# Designing a minibinder against CopC

The binder covers a patch of beta strands and adjoining loops on CopC, a copper resistance protein from Pseudomonadota. This surface offers a hydrophobic leucine and isoleucine, bordered by lysines, an arginine, small polar residues and acidic side chains.

Target sequence: MSKIRFLTAVAFVLATSATSVHAHDDAYLDTQQAPHGGQLRMAGAYHLELVVDKSTPQAADKPVVVYVTDHAGQKISTEGATGNATILAAKGKASVALVPDGDNRLKGTGRYASTADMKAIVSFTAKGQSPETARFTPLLKTKDAHSDHKMH

Starting 93-residue minibinder: NNDDDEEEDEKLKKEFSKDLKKILKQAKKSKNERVIDSLLEYIIWYIEYLVSYKVTIDKKLLREILDFLKNMPFKSDTAIELKELLKKVLKKQ

Structure prediction before any mutation:
Amino acid sequence: MSKIRFLTAVAFVLATSATSVHAHDDAYLDTQQAPHGGQLRMAGAYHLELVVDKSTPQAADKPVVVYVTDHAGQKISTEGATGNATILAAKGKASVALVPDGDNRLKGTGRYASTADMKAIVSFTAKGQSPETARFTPLLKTKDAHSDHKMH
Amino acid sequence: NNDDDEEEDEKLKKEFSKDLKKILKQAKKSKNERVIDSLLEYIIWYIEYLVSYKVTIDKKLLREILDFLKNMPFKSDTAIELKELLKKVLKKQ
Repeated sequence: MSKIRFLTAVAFVLATSATSVHAHDDAYLDTQQAPHGGQLRMAGAYHLELVVDKSTPQAADKPVVVYVTDHAGQKISTEGATGNATILAAKGKASVALVPDGDNRLKGTGRYASTADMKAIVSFTAKGQSPETARFTPLLKTKDAHSDHKMH
Repeated sequence: NNDDDEEEDEKLKKEFSKDLKKILKQAKKSKNERVIDSLLEYIIWYIEYLVSYKVTIDKKLLREILDFLKNMPFKSDTAIELKELLKKVLKKQ
């Protein structure tokens, strides 16, 4: 660790405070408005947008939707892809199989609560590719002040 | 309720320890760098969740994960993140 800090003292000081390169890039993604109102995360060569139900806090059968783009924001077809979303909320665990739902979308249904402590992990495997994974906190408020003014 | 919370905490501890062991075993078997990175993301995710609930994680298991990371034949930002997390958890427990 000290070798890396020494070699990159000017460039990496901010990255060490985030404890992860993924956390640094994810902080940038949080400043962007996600196209479908979800949370954007980096997963290998992809951006994944996770959309969960926000309207029903109690555990219930609810949809889970994932949209896939490249790092330039261009849609990636989900034909032939597979995925899984594992959700932890209110000390409950749900594993939700995600199947192609047309366009750049994967969808599944599972029983989960929609509480502020919600954490999710999504695995996405494009046809013929290796899996890529991202960690999410979908109900953590990360909107910038500009968006909050318009929505308040 | 309090009784349900304690029972759920013990269930979480048991299930996540078992899951962590399975994930580590899968990572040791794999030669695919992307598969290994994906499995390390799950390890981070589980450890962070257990830590957030102050659930103690078996130190032997934490050291086994750290040893795996030290012997990895490729560089990974995910492995660096996990290594730092493991050091923090071992220090506090």

The binder's second helix lies across target Leu88 and Ile121, reaching target Thr133 and Arg135. Its first helix faces target Lys91 and Lys93. Below, target residues are always labelled, and all others belong to the binder. Every structure and change in binding comes from computation, not experiment.

1. The first round puts tyrosine in place of Asp9, threonine in place of Tyr42 and aspartate in place of Tyr49. This binder is predicted to greatly underperform the starting design. Position 9 loses its salt bridge to target Lys91, and position 42 leaves target Thr133. Asp49 pairs with target Lys119 but gives up the ring's contact with target Leu88, and the binder shifts. Lost aromatic packing may contribute, though the substitutions cannot be judged separately.

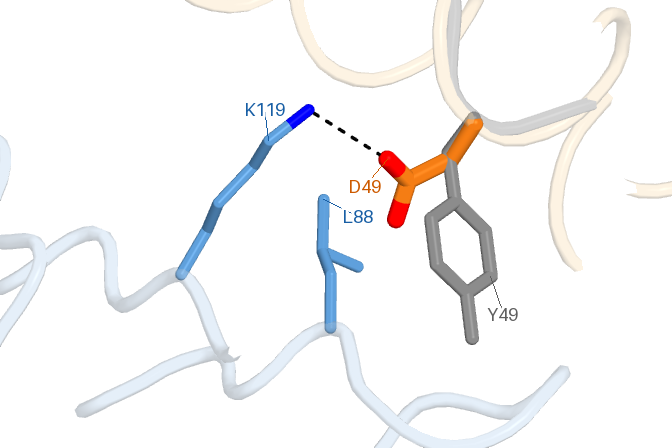
Aspartate (new, orange) in place of Tyr49 (old, gray) near target Leu88 and Lys119 (blue), with the old binder overlaid on the new pose. Dashes in these pictures mark polar contacts in a single prediction; the text follows the consensus of the predictions, so the two can differ.

2. If arginine in place of Leu12 is tested, it should come out about level with the starting design, which is retained. Both side chains rest against target Lys91, suggesting that arginine's hydrocarbon stem can stand in for leucine despite the nearby positive charge.

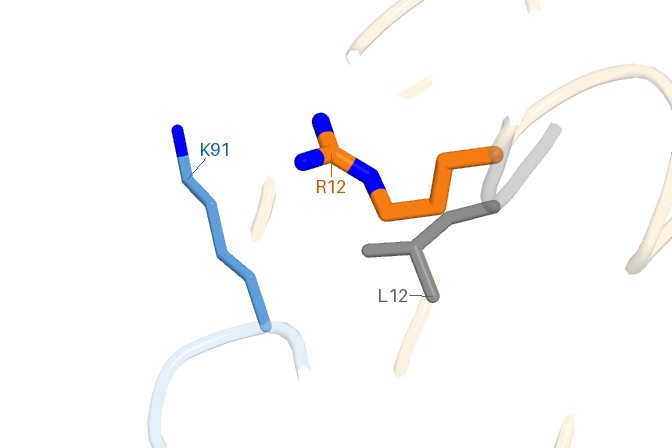
Arginine in place of Leu12, beside target Lys91.

3. Bottom line on tyrosine in place of Phe16: poorer predicted binding, so phenylalanine stays. Phe16 sits against target Leu88, whereas tyrosine finds no lasting contact, and Tyr46 loses its hydrogen bond to target Lys93. The added hydroxyl probably fits poorly in this hydrophobic spot.

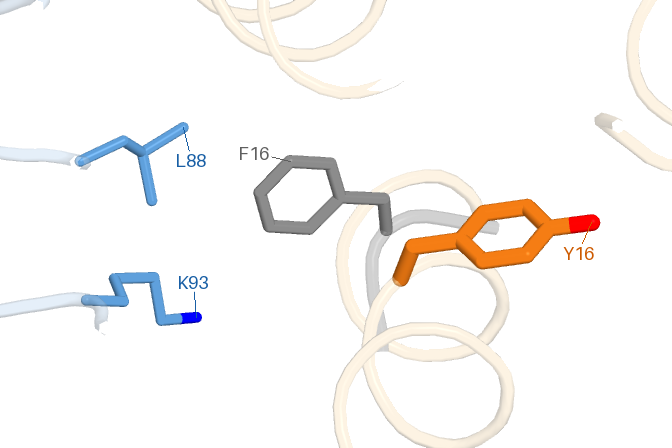
Tyrosine in place of Phe16, with target Leu88 and Lys93.

4. The binder bearing arginine in place of Tyr46, alanine in place of Tyr49 and tyrosine in place of Glu84 is predicted to fall far short of the starting design. It cannot be placed reliably on CopC, so its contacts are unknown. Previously, Tyr46 hydrogen-bonds to target Lys93, Tyr49 covers target Leu88 and Lys119, and Glu84 has no regular partner. Repulsion from the lysines and lost packing are plausible causes.

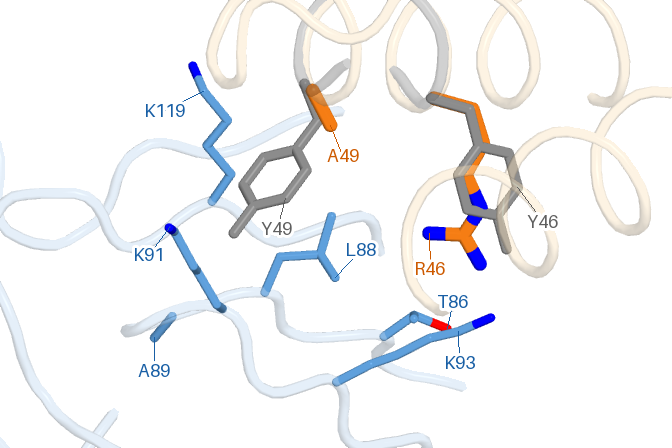
Alanine in place of Tyr49 and arginine in place of Tyr46, overlaid on the earlier pose near target Leu88, Lys93 and Lys119.

5. If phenylalanine in place of Glu8, isoleucine in place of Arg34 and tyrosine in place of Glu81 are tested together, they should come out far behind the starting design. Position 8 only grazes target Lys91 either way. Ile34 still meets target Ser130 but cannot form arginine's salt bridge to target Glu132. Tyr81, in the fourth helix, trades a salt bridge with target Arg135 for contact with target Thr19, Ser20 and Val21. That packing apparently cannot replace the charge pairs.

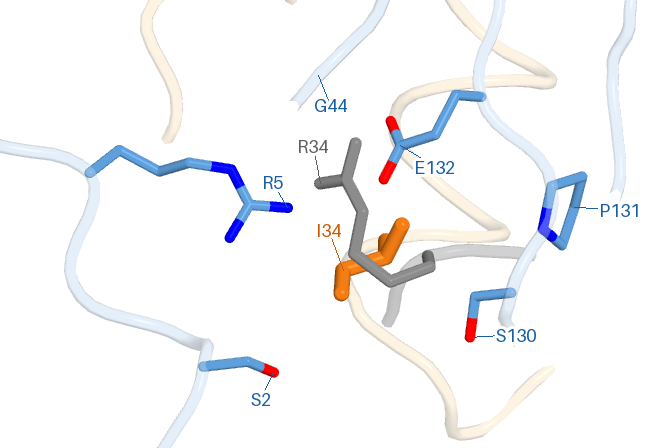
Isoleucine in place of Arg34, near target Ser130, Pro131 and Glu132.

6. Bottom line on tyrosine in place of Ile80: predicted binding is essentially unaffected, and isoleucine stays. Neither side chain engages CopC consistently from this fourth-helix position, which may explain the tolerance.

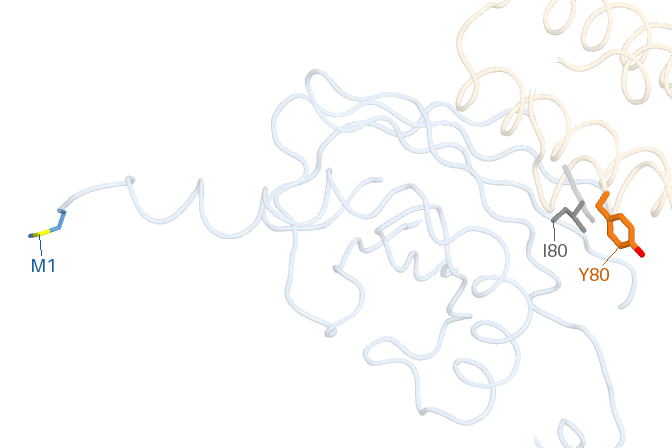
Tyrosine in place of Ile80, with target Met1.

7. The binder bearing alanine in place of Ile23 is predicted to outperform the starting design and becomes the best design so far. Neither residue at this first-helix position holds a contact with CopC. Elsewhere, Leu12 meets target Lys93 and Asp77 meets target His22, while Asp19 and Tyr46 lose their polar links to target Lys93 and Trp45 loses its hydrogen bond to the backbone of target Ala120. A smaller side chain may let the helices settle differently, but the contacts do not clearly explain the gain.

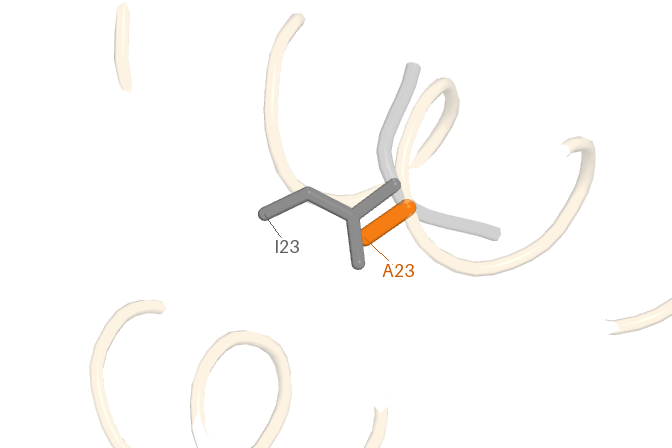
Alanine in place of Ile23, with no target residue near enough to show.

8. If proline in place of Asp9, isoleucine in place of Leu12 and lysine in place of Glu81 are tested, they should come out far behind the Ala23 design. No dependable bound arrangement emerges. The original residues meet target Lys91, Lys93 and Arg135, respectively. Proline may disrupt the first helix, and Lys81 would set a positive charge against the target's arginine.

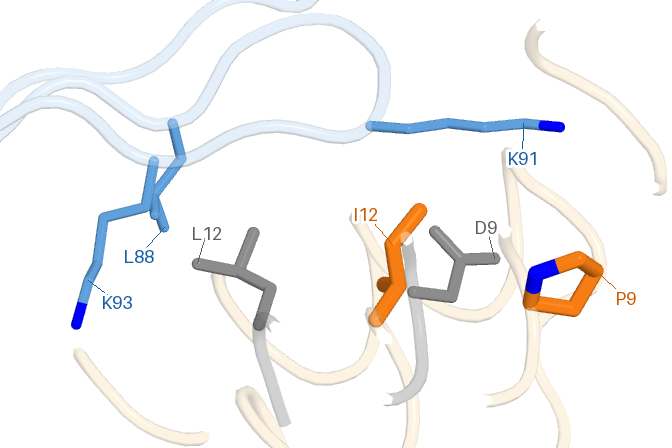
Isoleucine in place of Leu12 and proline in place of Asp9, with target Leu88, Lys91 and Lys93.

9. Bottom line on tyrosine in place of Arg34, isoleucine in place of Asp77 and asparagine in place of Ile80: much poorer predicted binding, so none is kept. Tyr34 stays against target Ser130, but the salt bridge to target Glu132 disappears. Ile77 merely brushes target His22, whose backbone the aspartate hydrogen-bonds. Position 80 remains unengaged, and Phe16 leaves target Leu88. The missing polar links are likely contributors.

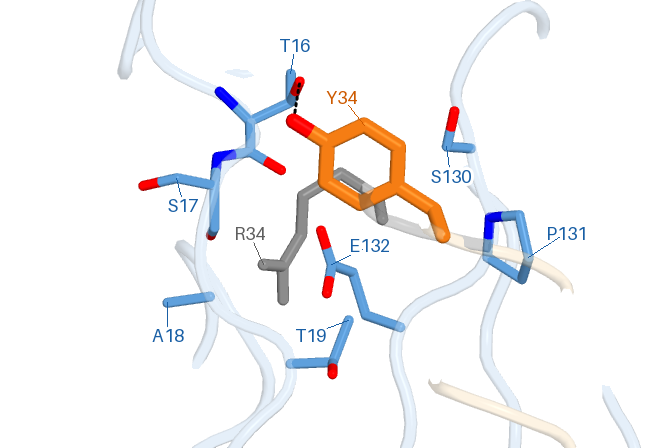
Tyrosine in place of Arg34, near target Ser130, Pro131 and Glu132.

10. The binder bearing asparagine in place of Glu41 is expected to perform like the best design so far and is not adopted. Asn41 keeps contact with target Thr133 and replaces the salt bridge to target Arg135 with packing and a hydrogen bond. Glu48 also loses its bridge to that arginine, while Glu8 gains one to target Lys91. A negative charge at position 41 thus seems dispensable.

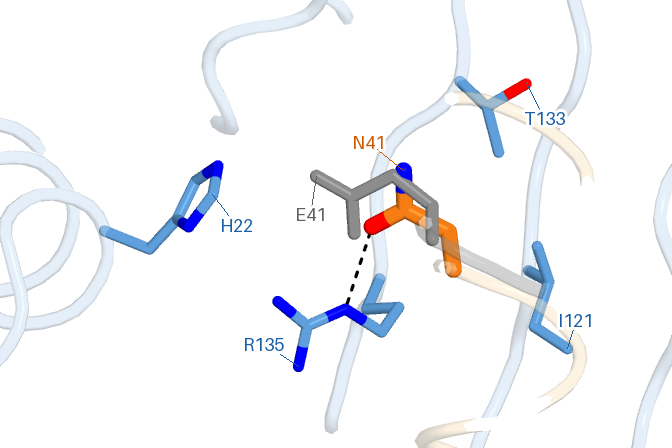
Asparagine in place of Glu41, beside target Thr133 and Arg135.

11. If arginine in place of Glu15 and phenylalanine in place of both Trp45 and Tyr49 are tested, they should come out about level with the Ala23 design, which stands. Position 15 loses its salt bridge to target Lys93, but Asp19 regains one. Phe45 covers tryptophan's patch, including target Leu88 and Ile121, and adds target Thr86. Phe49 keeps target Leu88 and adds target Lys91. Plain aromatic rings appear sufficient for this packing.

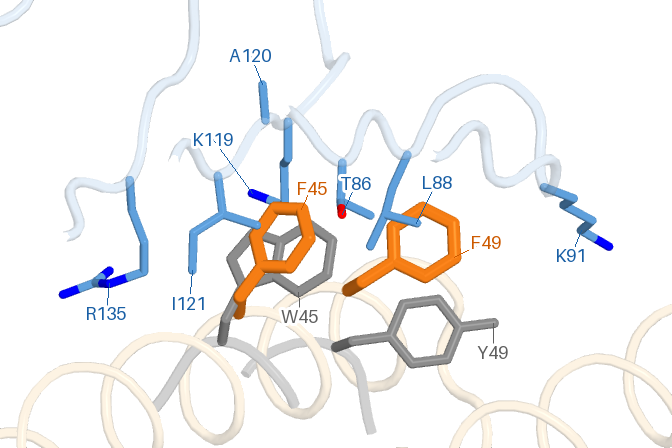
Phenylalanine in place of both Trp45 and Tyr49, near target Leu88, Lys119 and Ile121.

12. Bottom line on glutamate in place of Ser38, phenylalanine in place of Glu41 and leucine in place of Ile44: much poorer predicted binding, and all are discarded. The binder's placement becomes too uncertain to read. Beforehand, Ser38 hydrogen-bonds to target Thr133, while Glu41 and Ile44 engage target Arg135. Bulkier side chains may crowd this polar strand.

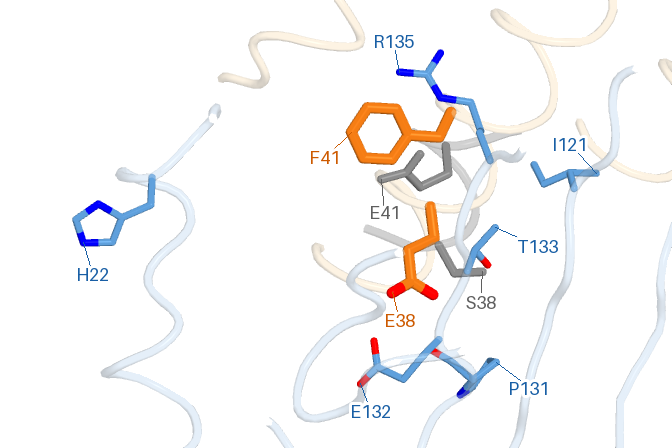
Phenylalanine in place of Glu41 and glutamate in place of Ser38, near target Thr133 and Arg135.

13. The binder bearing lysine in place of Leu12, histidine in place of Arg34 and aspartate in place of Glu41 is predicted to greatly underperform the best design so far. Asp41 preserves glutamate's contacts, while His34 offers target Glu132 a hydrogen bond instead of a salt bridge. Position 12 leaves target Lys93, the binder shifts, and Asp9, Glu15 and Phe16 lose interactions. The first helix seems to loosen, although charge alone is a doubtful explanation, since round 2 tolerates Arg12.

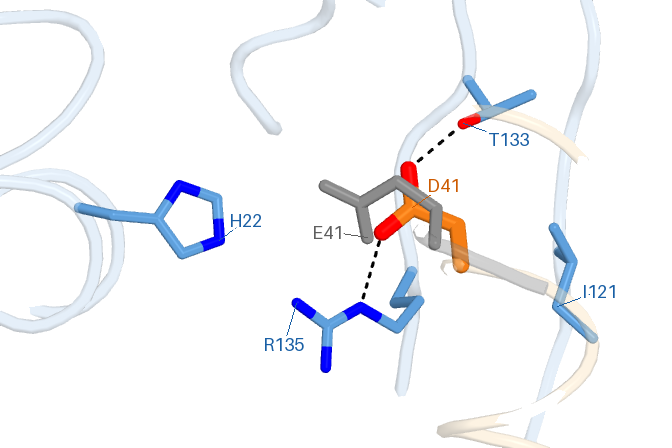
Aspartate in place of Glu41, beside target Thr133 and Arg135.

14. If asparagine in place of both Asp9 and Glu41 and phenylalanine in place of Trp45 are tested, they should come out ahead of the best design so far. All three are carried forward. Asn9 and Asn41 exchange salt bridges for hydrogen bonds to target Lys91 and Arg135, respectively, and Glu8 now pairs with that lysine. Phe45 keeps the hydrophobic patch, gaining target Thr86 and leaving target Arg135. Asn41 alone is neutral in round 10 and the others are never isolated, so the credit belongs to the combination.

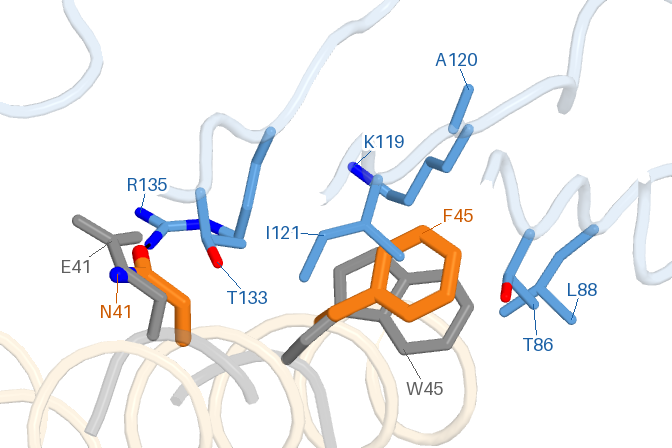
Phenylalanine in place of Trp45 and asparagine in place of Glu41, with target Leu88, Ile121, Thr133 and Arg135.

15. Bottom line on lysine in place of Arg34, tryptophan in place of Phe45 and isoleucine in place of Glu48: poorer predicted binding, so the set is dropped. Lys34 preserves the salt bridge to target Glu132, and position 48 only skims the surface with either residue. Trp45 hydrogen-bonds to the backbone of target Ala120 but lacks phenylalanine's contacts with target Thr86 and Leu88, which may account for part of the decline.

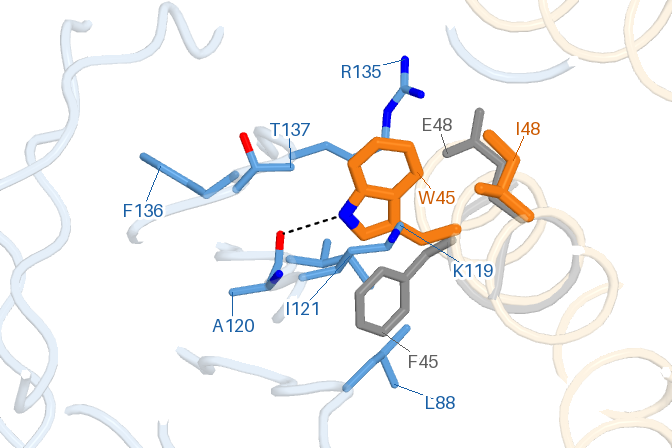
Tryptophan in place of Phe45 and isoleucine in place of Glu48 near target Leu88, Lys119 and Arg135, with the old binder overlaid on the new pose.

The best design overall comes from round 14 and is predicted to bind far better than the start. It carries alanine in place of Ile23, asparagine in place of Asp9 and Glu41, and phenylalanine in place of Trp45.

Final sequence: NNDDDEEENEKLKKEFSKDLKKALKQAKKSKNERVIDSLLNYIIFYIEYLVSYKVTIDKKLLREILDFLKNMPFKSDTAIELKELLKKVLKKQ

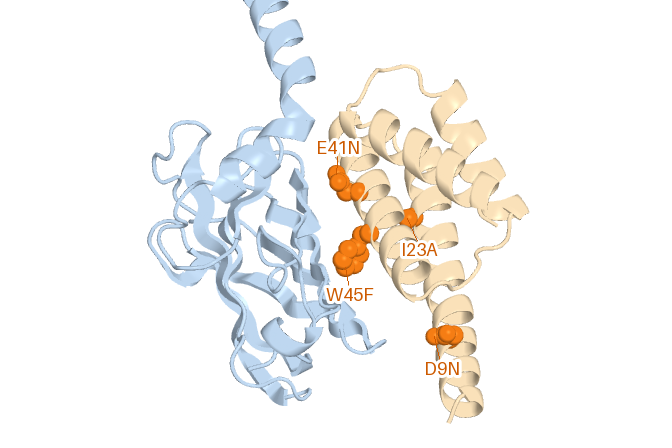
The final complex, with CopC pale blue, the binder pale orange and side chains that differ from the start as orange spheres.

Against this face of CopC, the predictions favor an aromatic center over target Leu88 and Ile121: phenylalanine at binder positions 16 and 45, with rings retained at 42, 46 and 49. Around it they favor matched polar partners: a positive residue at 34 for target Glu132, serine at 38 for target Thr133, and asparagine or glutamate at 41 plus Glu81 for target Arg135. Acidic or amide side chains at 8, 9, 15 and 19 suit target Lys91 and Lys93, and alanine is preferred to isoleucine at 23, outside the interface.

The clearest thing to avoid is tyrosine at 16. The predictions also disfavor removing the central rings, breaking the charge pairs at 34 and 81, adding bulk at 38 and 41, and putting proline at 9, though these warnings rest on substitutions made in combination.